Designing a minibinder against a Shewanella DUF406 family protein

The chemical problem at this site was to cover a greasy helical surface while accommodating its polar rim. The target, a DUF406 family protein from Shewanella, presented F82, V84, M87, I88 and L91, with R59, E92 and Q94 at the edge. All structures and outcomes here were computed, and none was confirmed by experiment.

Target sequence: MIKQIKQQQGNVSDSCTECGSYVDIGAVVEAEDTILQLSFVGDDALLQAQSMQQVAQERFPDTKADIIDEDSAISLKLDFAFSVEKMIFQLENQL

Starting binder, 92 residues: EDAKERLYALLQLMYEVVGEYYLRKKGVSESEDTEEVYEAFLGIQDEFFEENPDEVDKIYEMIEKNPDNAEEIQKELAEFFRKYVDFLDERI

This is the structural model for those sequences.
Amino acid sequence: MIKQIKQQQGNVSDSCTECGSYVDIGAVVEAEDTILQLSFVGDDALLQAQSMQQVAQERFPDTKADIIDEDSAISLKLDFAFSVEKMIFQLENQL
Amino acid sequence: EDAKERLYALLQLMYEVVGEYYLRKKGVSESEDTEEVYEAFLGIQDEFFEENPDEVDKIYEMIEKNPDNAEEIQKELAEFFRKYVDFLDERI
């Protein structure tokens, strides 16, 4: 696929014979991968979680966030509207 | 070594995720014939690459020259795909 993209910029013209591939990839259709859960530890764990939440919601305003205080960590759950937003966020923030 | 392969796999996954985003925005269900919607997506993709040819080449050059510089490459990928998603949104 990467080679196809470079060659054609439209790469996947050949994927017309495989046009069902996007739709047939059941993991994406079924599992809507929009949840990112992060854990923070240490003295600044809550501040780190709050900072990460702010970055996510400034970047993708429809993103929902939930911070949970666990025994030894702070857990941040980010619920993105679309999986592409989660992926972009992970790439931008090295996650 | 494996760094180059991982970056190309990531790029492939990103294109798949963008394609799925388009299909979901168009409201196409798995039970429908998606060929027509998929071909429209490919046309939009071709336009995007025609308007951003140097950016694609830049990403490939970065991967080929220094695949171990993953942090910088990932930031360029994120910026590239954000533009791609915005381009799609204008046409949805």
């Amino acid at each position: 696929m990467i080679k196809q993209i470079k060659q054609q910029q439209g790469n996947v013209s050949d994927s017309c014979t495989e046009c069902g591939s996007y739709v047939d990839i059941g993991a994406v259709v079924e599992a809507e991968d929009t949840i990112l859960q992060l854990s923070f530890v240490g003295d600044d764990a809550l501040l780190q979680a709050q900072s990460m939440q702010q970055v996510a919601q400034e970047r993708f305003p429809d993103t929902k966030a939930d911070i949970i205080d666990e025994d030894s960590a702070i857990s941040l759950k980010l619920d993105f509207a679309f999986s592409v937003e989660k992926m972009i966020f992970q790439l931008e923030n090295q996650l | 070594e494996d760094a180059k392969e991982r970056l190309y796999a990531l790029l492939q996954l990103m294109y798949e995720v963008v394609g799925e985003y388009y299909l979901r925005k168009k409201g196409v269900s798995e039970s429908e014939d998606t060929e027509e919607v998929y071909e429209a997506f490919l046309g939009i993709q071709d336009e995007f690459f025609e308007e951003n040819p140097d950016e694609v080449d830049k990403i490939y050059e970065m991967i080929e020259k220094n695949p171990d510089n993953a942090e910088e490459i990932q930031k360029e990928l994120a910026e590239f795909f954000r533009k791609y998603v915005d381009f799609l949104d204008e046409r949805i």

The binder faced the site with helices 1 and 4. Each mutant was compared with the parent, meaning the best design up to that point. Mutations always refer to the binder.

1. L13K and E71V changed a leucine resting on target M87 and a glutamate that touched target Q94 and hydrogen-bonded to it through the backbone. The pair was predicted to be neutral and was not kept. K13 still met M87, plausibly with its aliphatic stem. V71 touched Q94 without the hydrogen bond, and binder V85 left target V84.

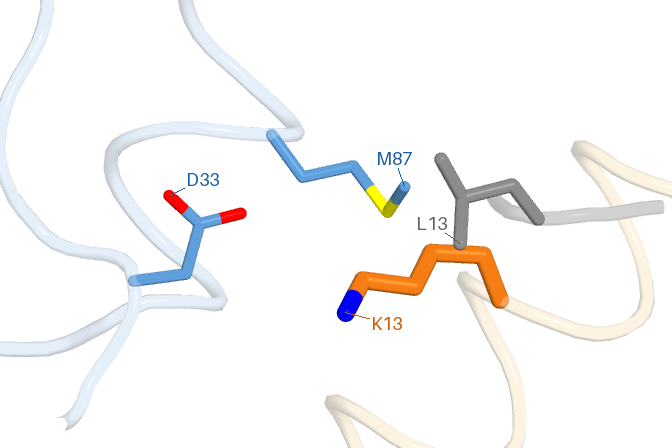
L13K near target D33 and M87, with the old side chain gray, the new one orange and target residues blue. Dashes in these pictures mark polar contacts in a single prediction; the text counts only contacts that most of the models share.

2. Y8F and T34V each removed a hydroxyl from a residue with no steady target contact. The prediction was neutral, and the parent stayed. Neither replacement engaged the target, while binder L10 slipped off target L91.

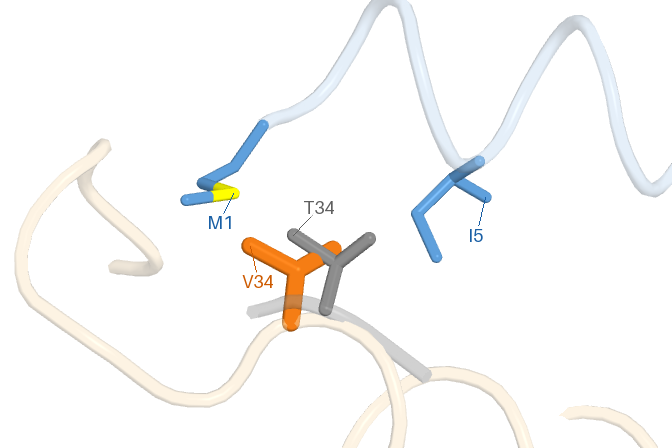
T34V overlaid near target M1 and I5.

3. Q12I, M14I, E30W and A78F came together. M14 had rested on target M87 and L91, and A78 on L91 and E92, while the other two lacked steady contacts. This mutant was predicted to be deleterious and was dropped. No reliable binding arrangement emerged. A phenyl ring may have crowded the space alanine occupied, but no single mutation could be blamed.

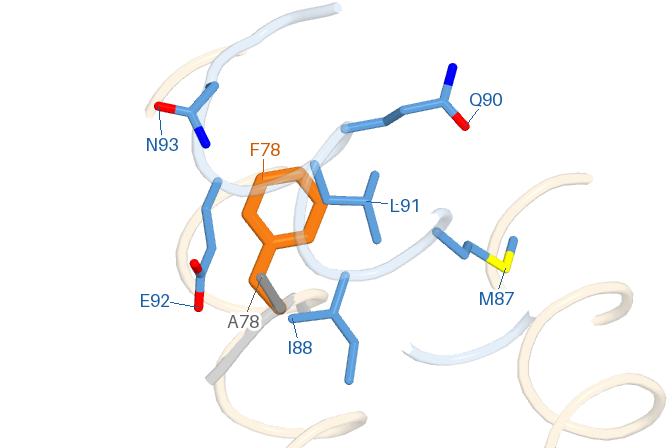
A78F overlaid near target I88, L91 and E92.

4. Y15L and Y38M replaced one tyrosine that grazed target I5 and another with no regular partner. Their predicted effect was neutral, so neither was retained. L15 made no steady contact, M38 reached target I5 and Q8, and binder E20 met target A31. These peripheral gains apparently added little.

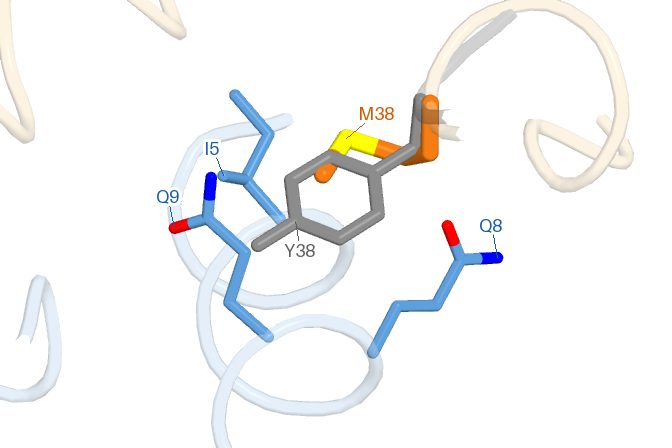
Y38M overlaid near target I5, Q8 and Q9.

5. Of L13M, L23F, T34N and E35S, only the first altered a contact residue, the leucine against target M87. The set was predicted to be neutral and was left behind. Methionine, similarly greasy, preserved that contact. The other three stayed unengaged, and binder L10 lost target L91.

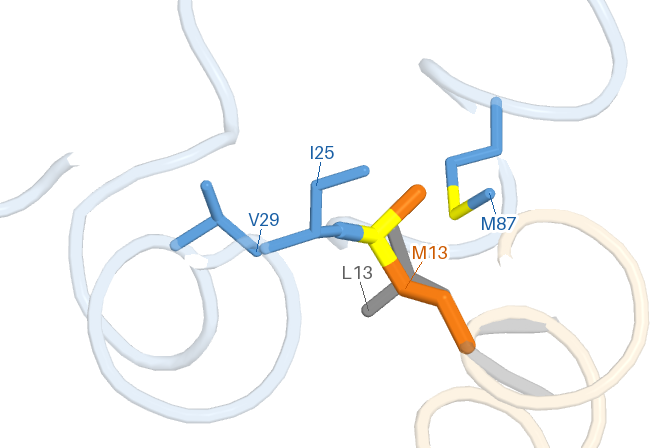
L13M overlaid near target I25, V29 and M87.

6. L13I and E71K altered the residues touching target M87 and Q94, respectively. Predicted to be deleterious, the mutant was discarded. The model could not place it with confidence. Isoleucine branches next to the backbone and may have fitted position 13 less well than leucine, lysine or methionine, although the charge reversal at 71 could also have contributed.

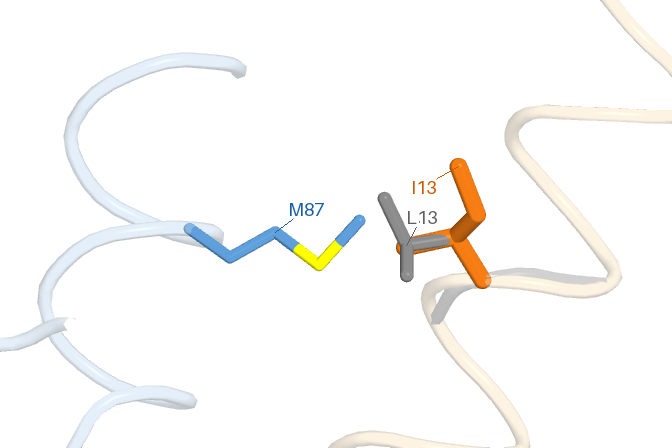
L13I overlaid near target M87.

7. L13K, V17L, E47A and Y84F were combined. L13 had touched target M87, V17 had touched V84 and M87, and the other two had no steady partners. The combination was predicted to be beneficial and became the parent. L17 added target S83 to its contacts, K13 only brushed V29 and M87, and A47 and F84 remained unengaged. Leucine's longer reach and greater helix propensity offered a likely explanation, but V17L was never tested alone.

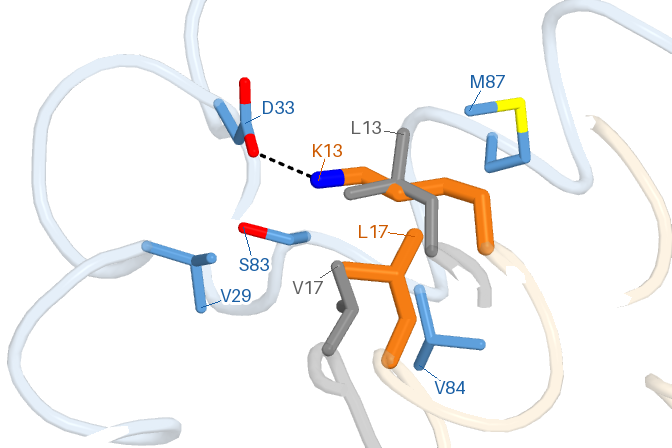
V17L and L13K near target V29, S83, V84 and M87.

8. T34I and F49Y changed two helix 2 residues lacking steady target contacts. The outcome was predicted to be neutral, and the parent stood. I34 reached target I25 and Y49 found no partner, suggesting that this extra hydrophobic contact mattered little.

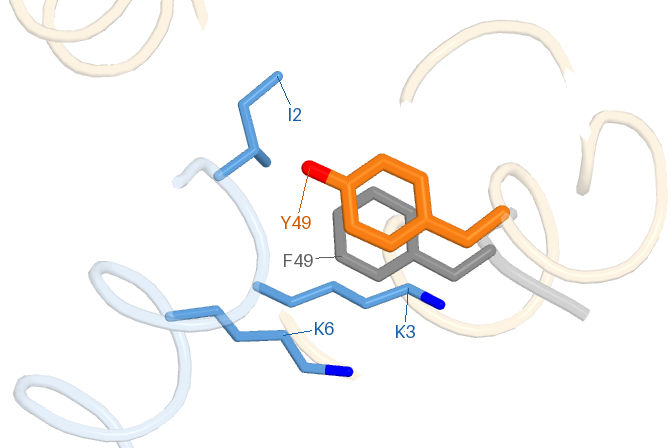
F49Y near target I2, K3 and K6.

9. Y15L and Y60E replaced a tyrosine now lying against target I5 and one without steady contact. This pair was predicted to be neutral and was not adopted. L15 met target K6, while E60 touched M1 and I2 and hydrogen-bonded to the M1 backbone. Binder Y8 reached target I5, Q45 reached K6, and D46 formed a salt bridge with K6. The target's N-terminal segment seemed to offer contacts of little net value.

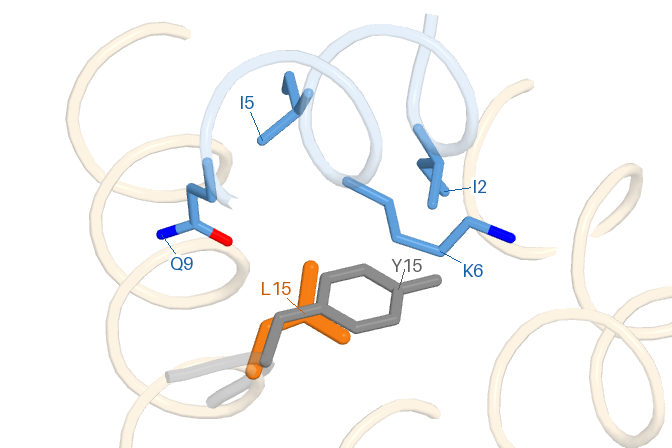
Y15L near target I5, K6 and Q9.

10. M14I and Y60I changed the methionine on target M87 and L91 and an unengaged tyrosine. The mutant was predicted to be strongly deleterious and was rejected. As in mutant 3, which shared M14I, no dependable complex was modelled. A rigid branch near the backbone may have obstructed the approach to the target helix, though both mutants carried other mutations.

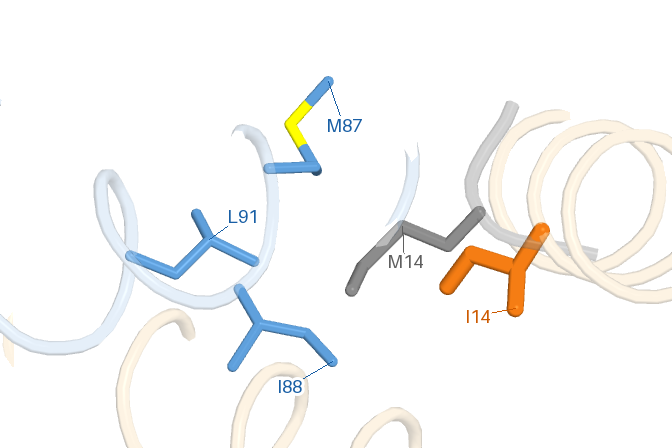
M14I overlaid near target M87, I88 and L91.

11. D2P and Q74N altered an aspartate with no steady contact and a glutamine resting on target L91. Together they were predicted to be beneficial, and both were carried forward. N74 kept L91 and hydrogen-bonded to target Q94, while P2 stayed unengaged. Binder E71 regained its backbone hydrogen bond to Q94, and R24 bonded to the backbone of target A81. The shorter amide may have suited Q94, although proline could also have helped by capping the start of helix 1.

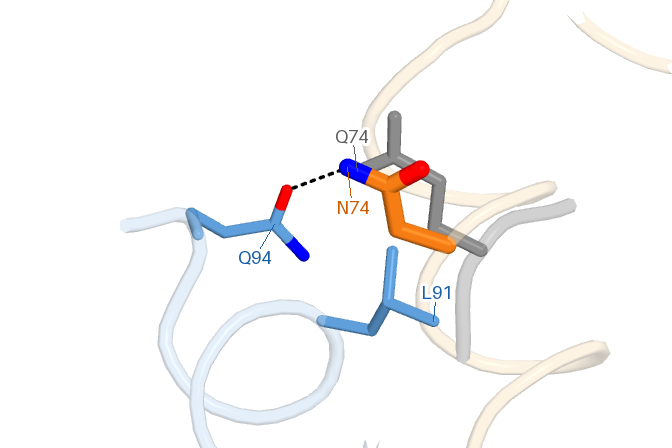
Q74N near target L91 and Q94.

12. K25H and E50M replaced a lysine lying on target F82 and a glutamate without a steady partner. The prediction was deleterious, so the parent remained. H25 still touched F82 and M50 made no lasting contact. Binder Q12 and E20 gained target V12 and V28, respectively, but R24 lost its bond to A81. Lysine's flexible chain may have suited this edge better, though E50M could not be excluded as the cause.

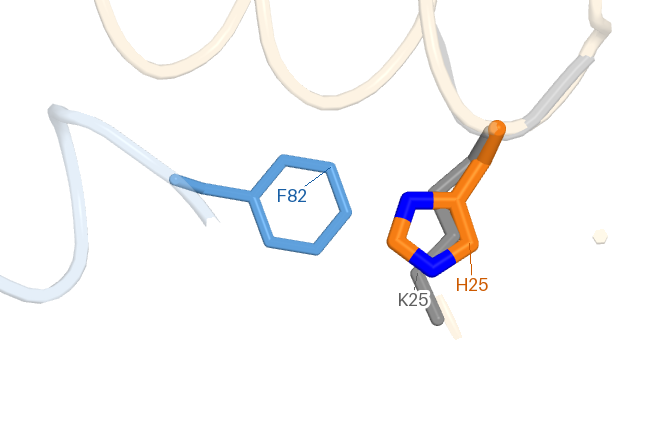
K25H overlaid near target F82.

13. R82Q alone changed an arginine pressed against target R59, a like charge. It was predicted to be beneficial and gave the next parent. Q82 stayed against R59 and hydrogen-bonded to it, although binder A78 lost target L91. Replacing repulsion with a neutral hydrogen-bond acceptor most likely explained the gain.

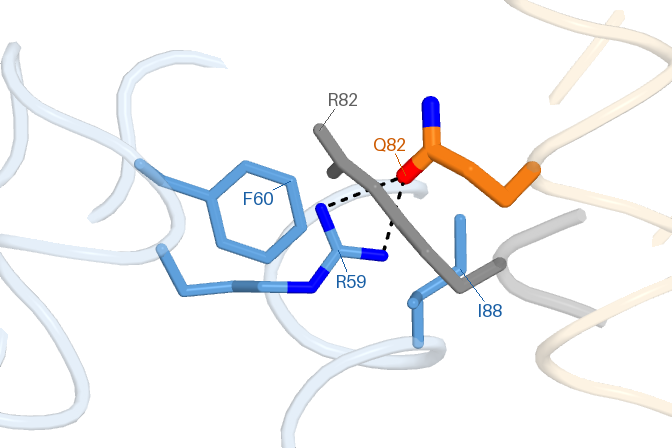
R82Q near target R59, F60 and I88.

14. Y15I changed a tyrosine that had no steady target contact in this parent. The mutation was predicted to be strongly deleterious and was not kept. I15 also lacked contacts, but the binder shifted, losing the E71 hydrogen bond to target Q94 and the Q82 packing on R59. Local contacts did not explain this. Since leucine had been tolerated twice, isoleucine's β-branch may have disturbed helix 1.

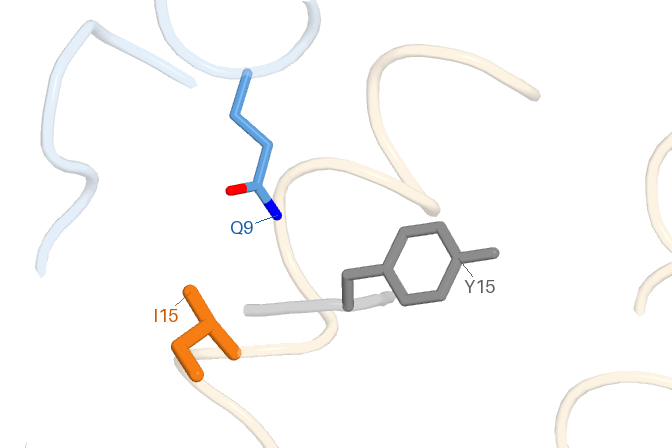
Y15I overlaid near target Q9.

15. E5A and E71K changed an unengaged glutamate and the one bonded to target Q94. The pair was predicted to be neutral, leaving the parent in place. A5 found no partner, and binder R24 lost its bond to target A81. K71 preserved both the packing and the hydrogen bond with Q94, as a backbone interaction would allow. This pointed toward L13I in mutant 6, although the parents differed.

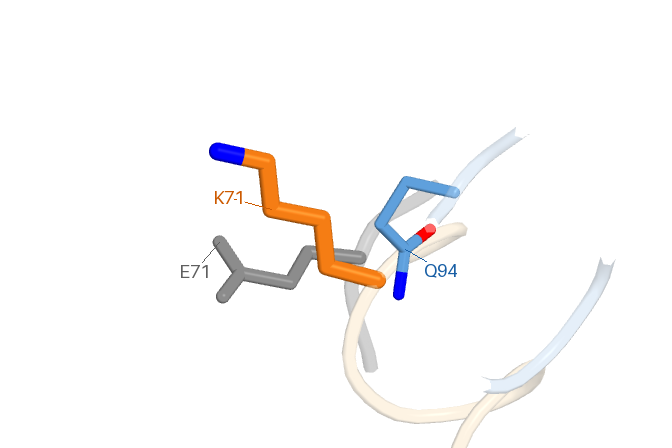
E71K near target Q94.

16. E30P and A70I altered a loop residue without steady contacts and an alanine grazing target Q94. Neutral in the prediction, they were set aside. P30 stayed unengaged and I70 still only grazed Q94, so the added bulk apparently found nothing to fill.

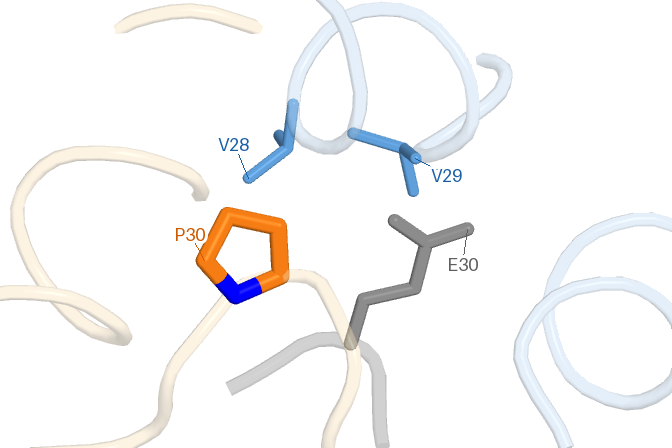
E30P overlaid near target V28 and V29.

17. E1S and M14G changed the unengaged first residue and the methionine covering target M87 and L91. The mutant was predicted to be beneficial and became the parent. S1 made no steady contact and G14 scarcely touched M87. However, binder L77 and A78 gained target L91 and F81 gained M87, while Q82 lost its packing on R59. Removing the side chain probably let helix 4 settle closer, consistent with isoleucine having obstructed this space, but E1S was not tested separately.

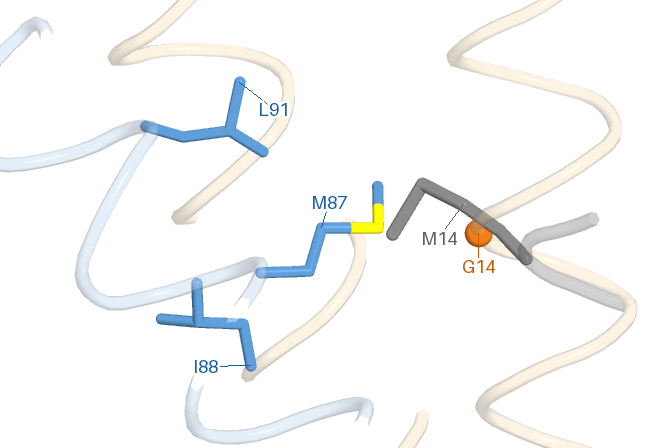
M14G near target M87, I88 and L91.

Mutant 17 was the best design overall, with a confidently modelled interface predicted to be far better than the starting one. It carried E1S, D2P, L13K, M14G, V17L, E47A, Q74N, R82Q and Y84F.

Final binder: SPAKERLYALLQKGYELVGEYYLRKKGVSESEDTEEVYEAFLGIQDAFFEENPDEVDKIYEMIEKNPDNAEEINKELAEFFQKFVDFLDERI

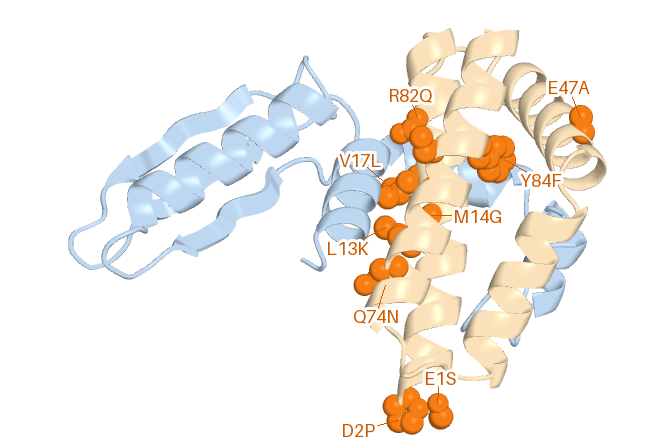
The final complex, with the target pale blue, the binder pale orange and side chains that differ from the start as orange spheres.

The predictions favored hydrophobic cover for the target's 83–91 helix: binder L17 on S83, V84 and M87, Y21 and V85 on V84, F81 on M87 and I88, and L10, L77 and A78 on L91. Small residues at binder positions 14 and 78 appeared to leave room for that packing. At the rim, they favored neutral amides, with Q82 bonded to target R59 and N74 to Q94. Binder K25 lay on target F82, and R24 paired with target E32 and the A81 backbone. The predictions argued against a positive charge facing R59 and isoleucine at binder position 15. Less certainly, they disfavored isoleucine at 13 or 14, histidine at 25 and a large ring at 78, and they gave no clear reward for extra contacts with the target's N-terminal segment.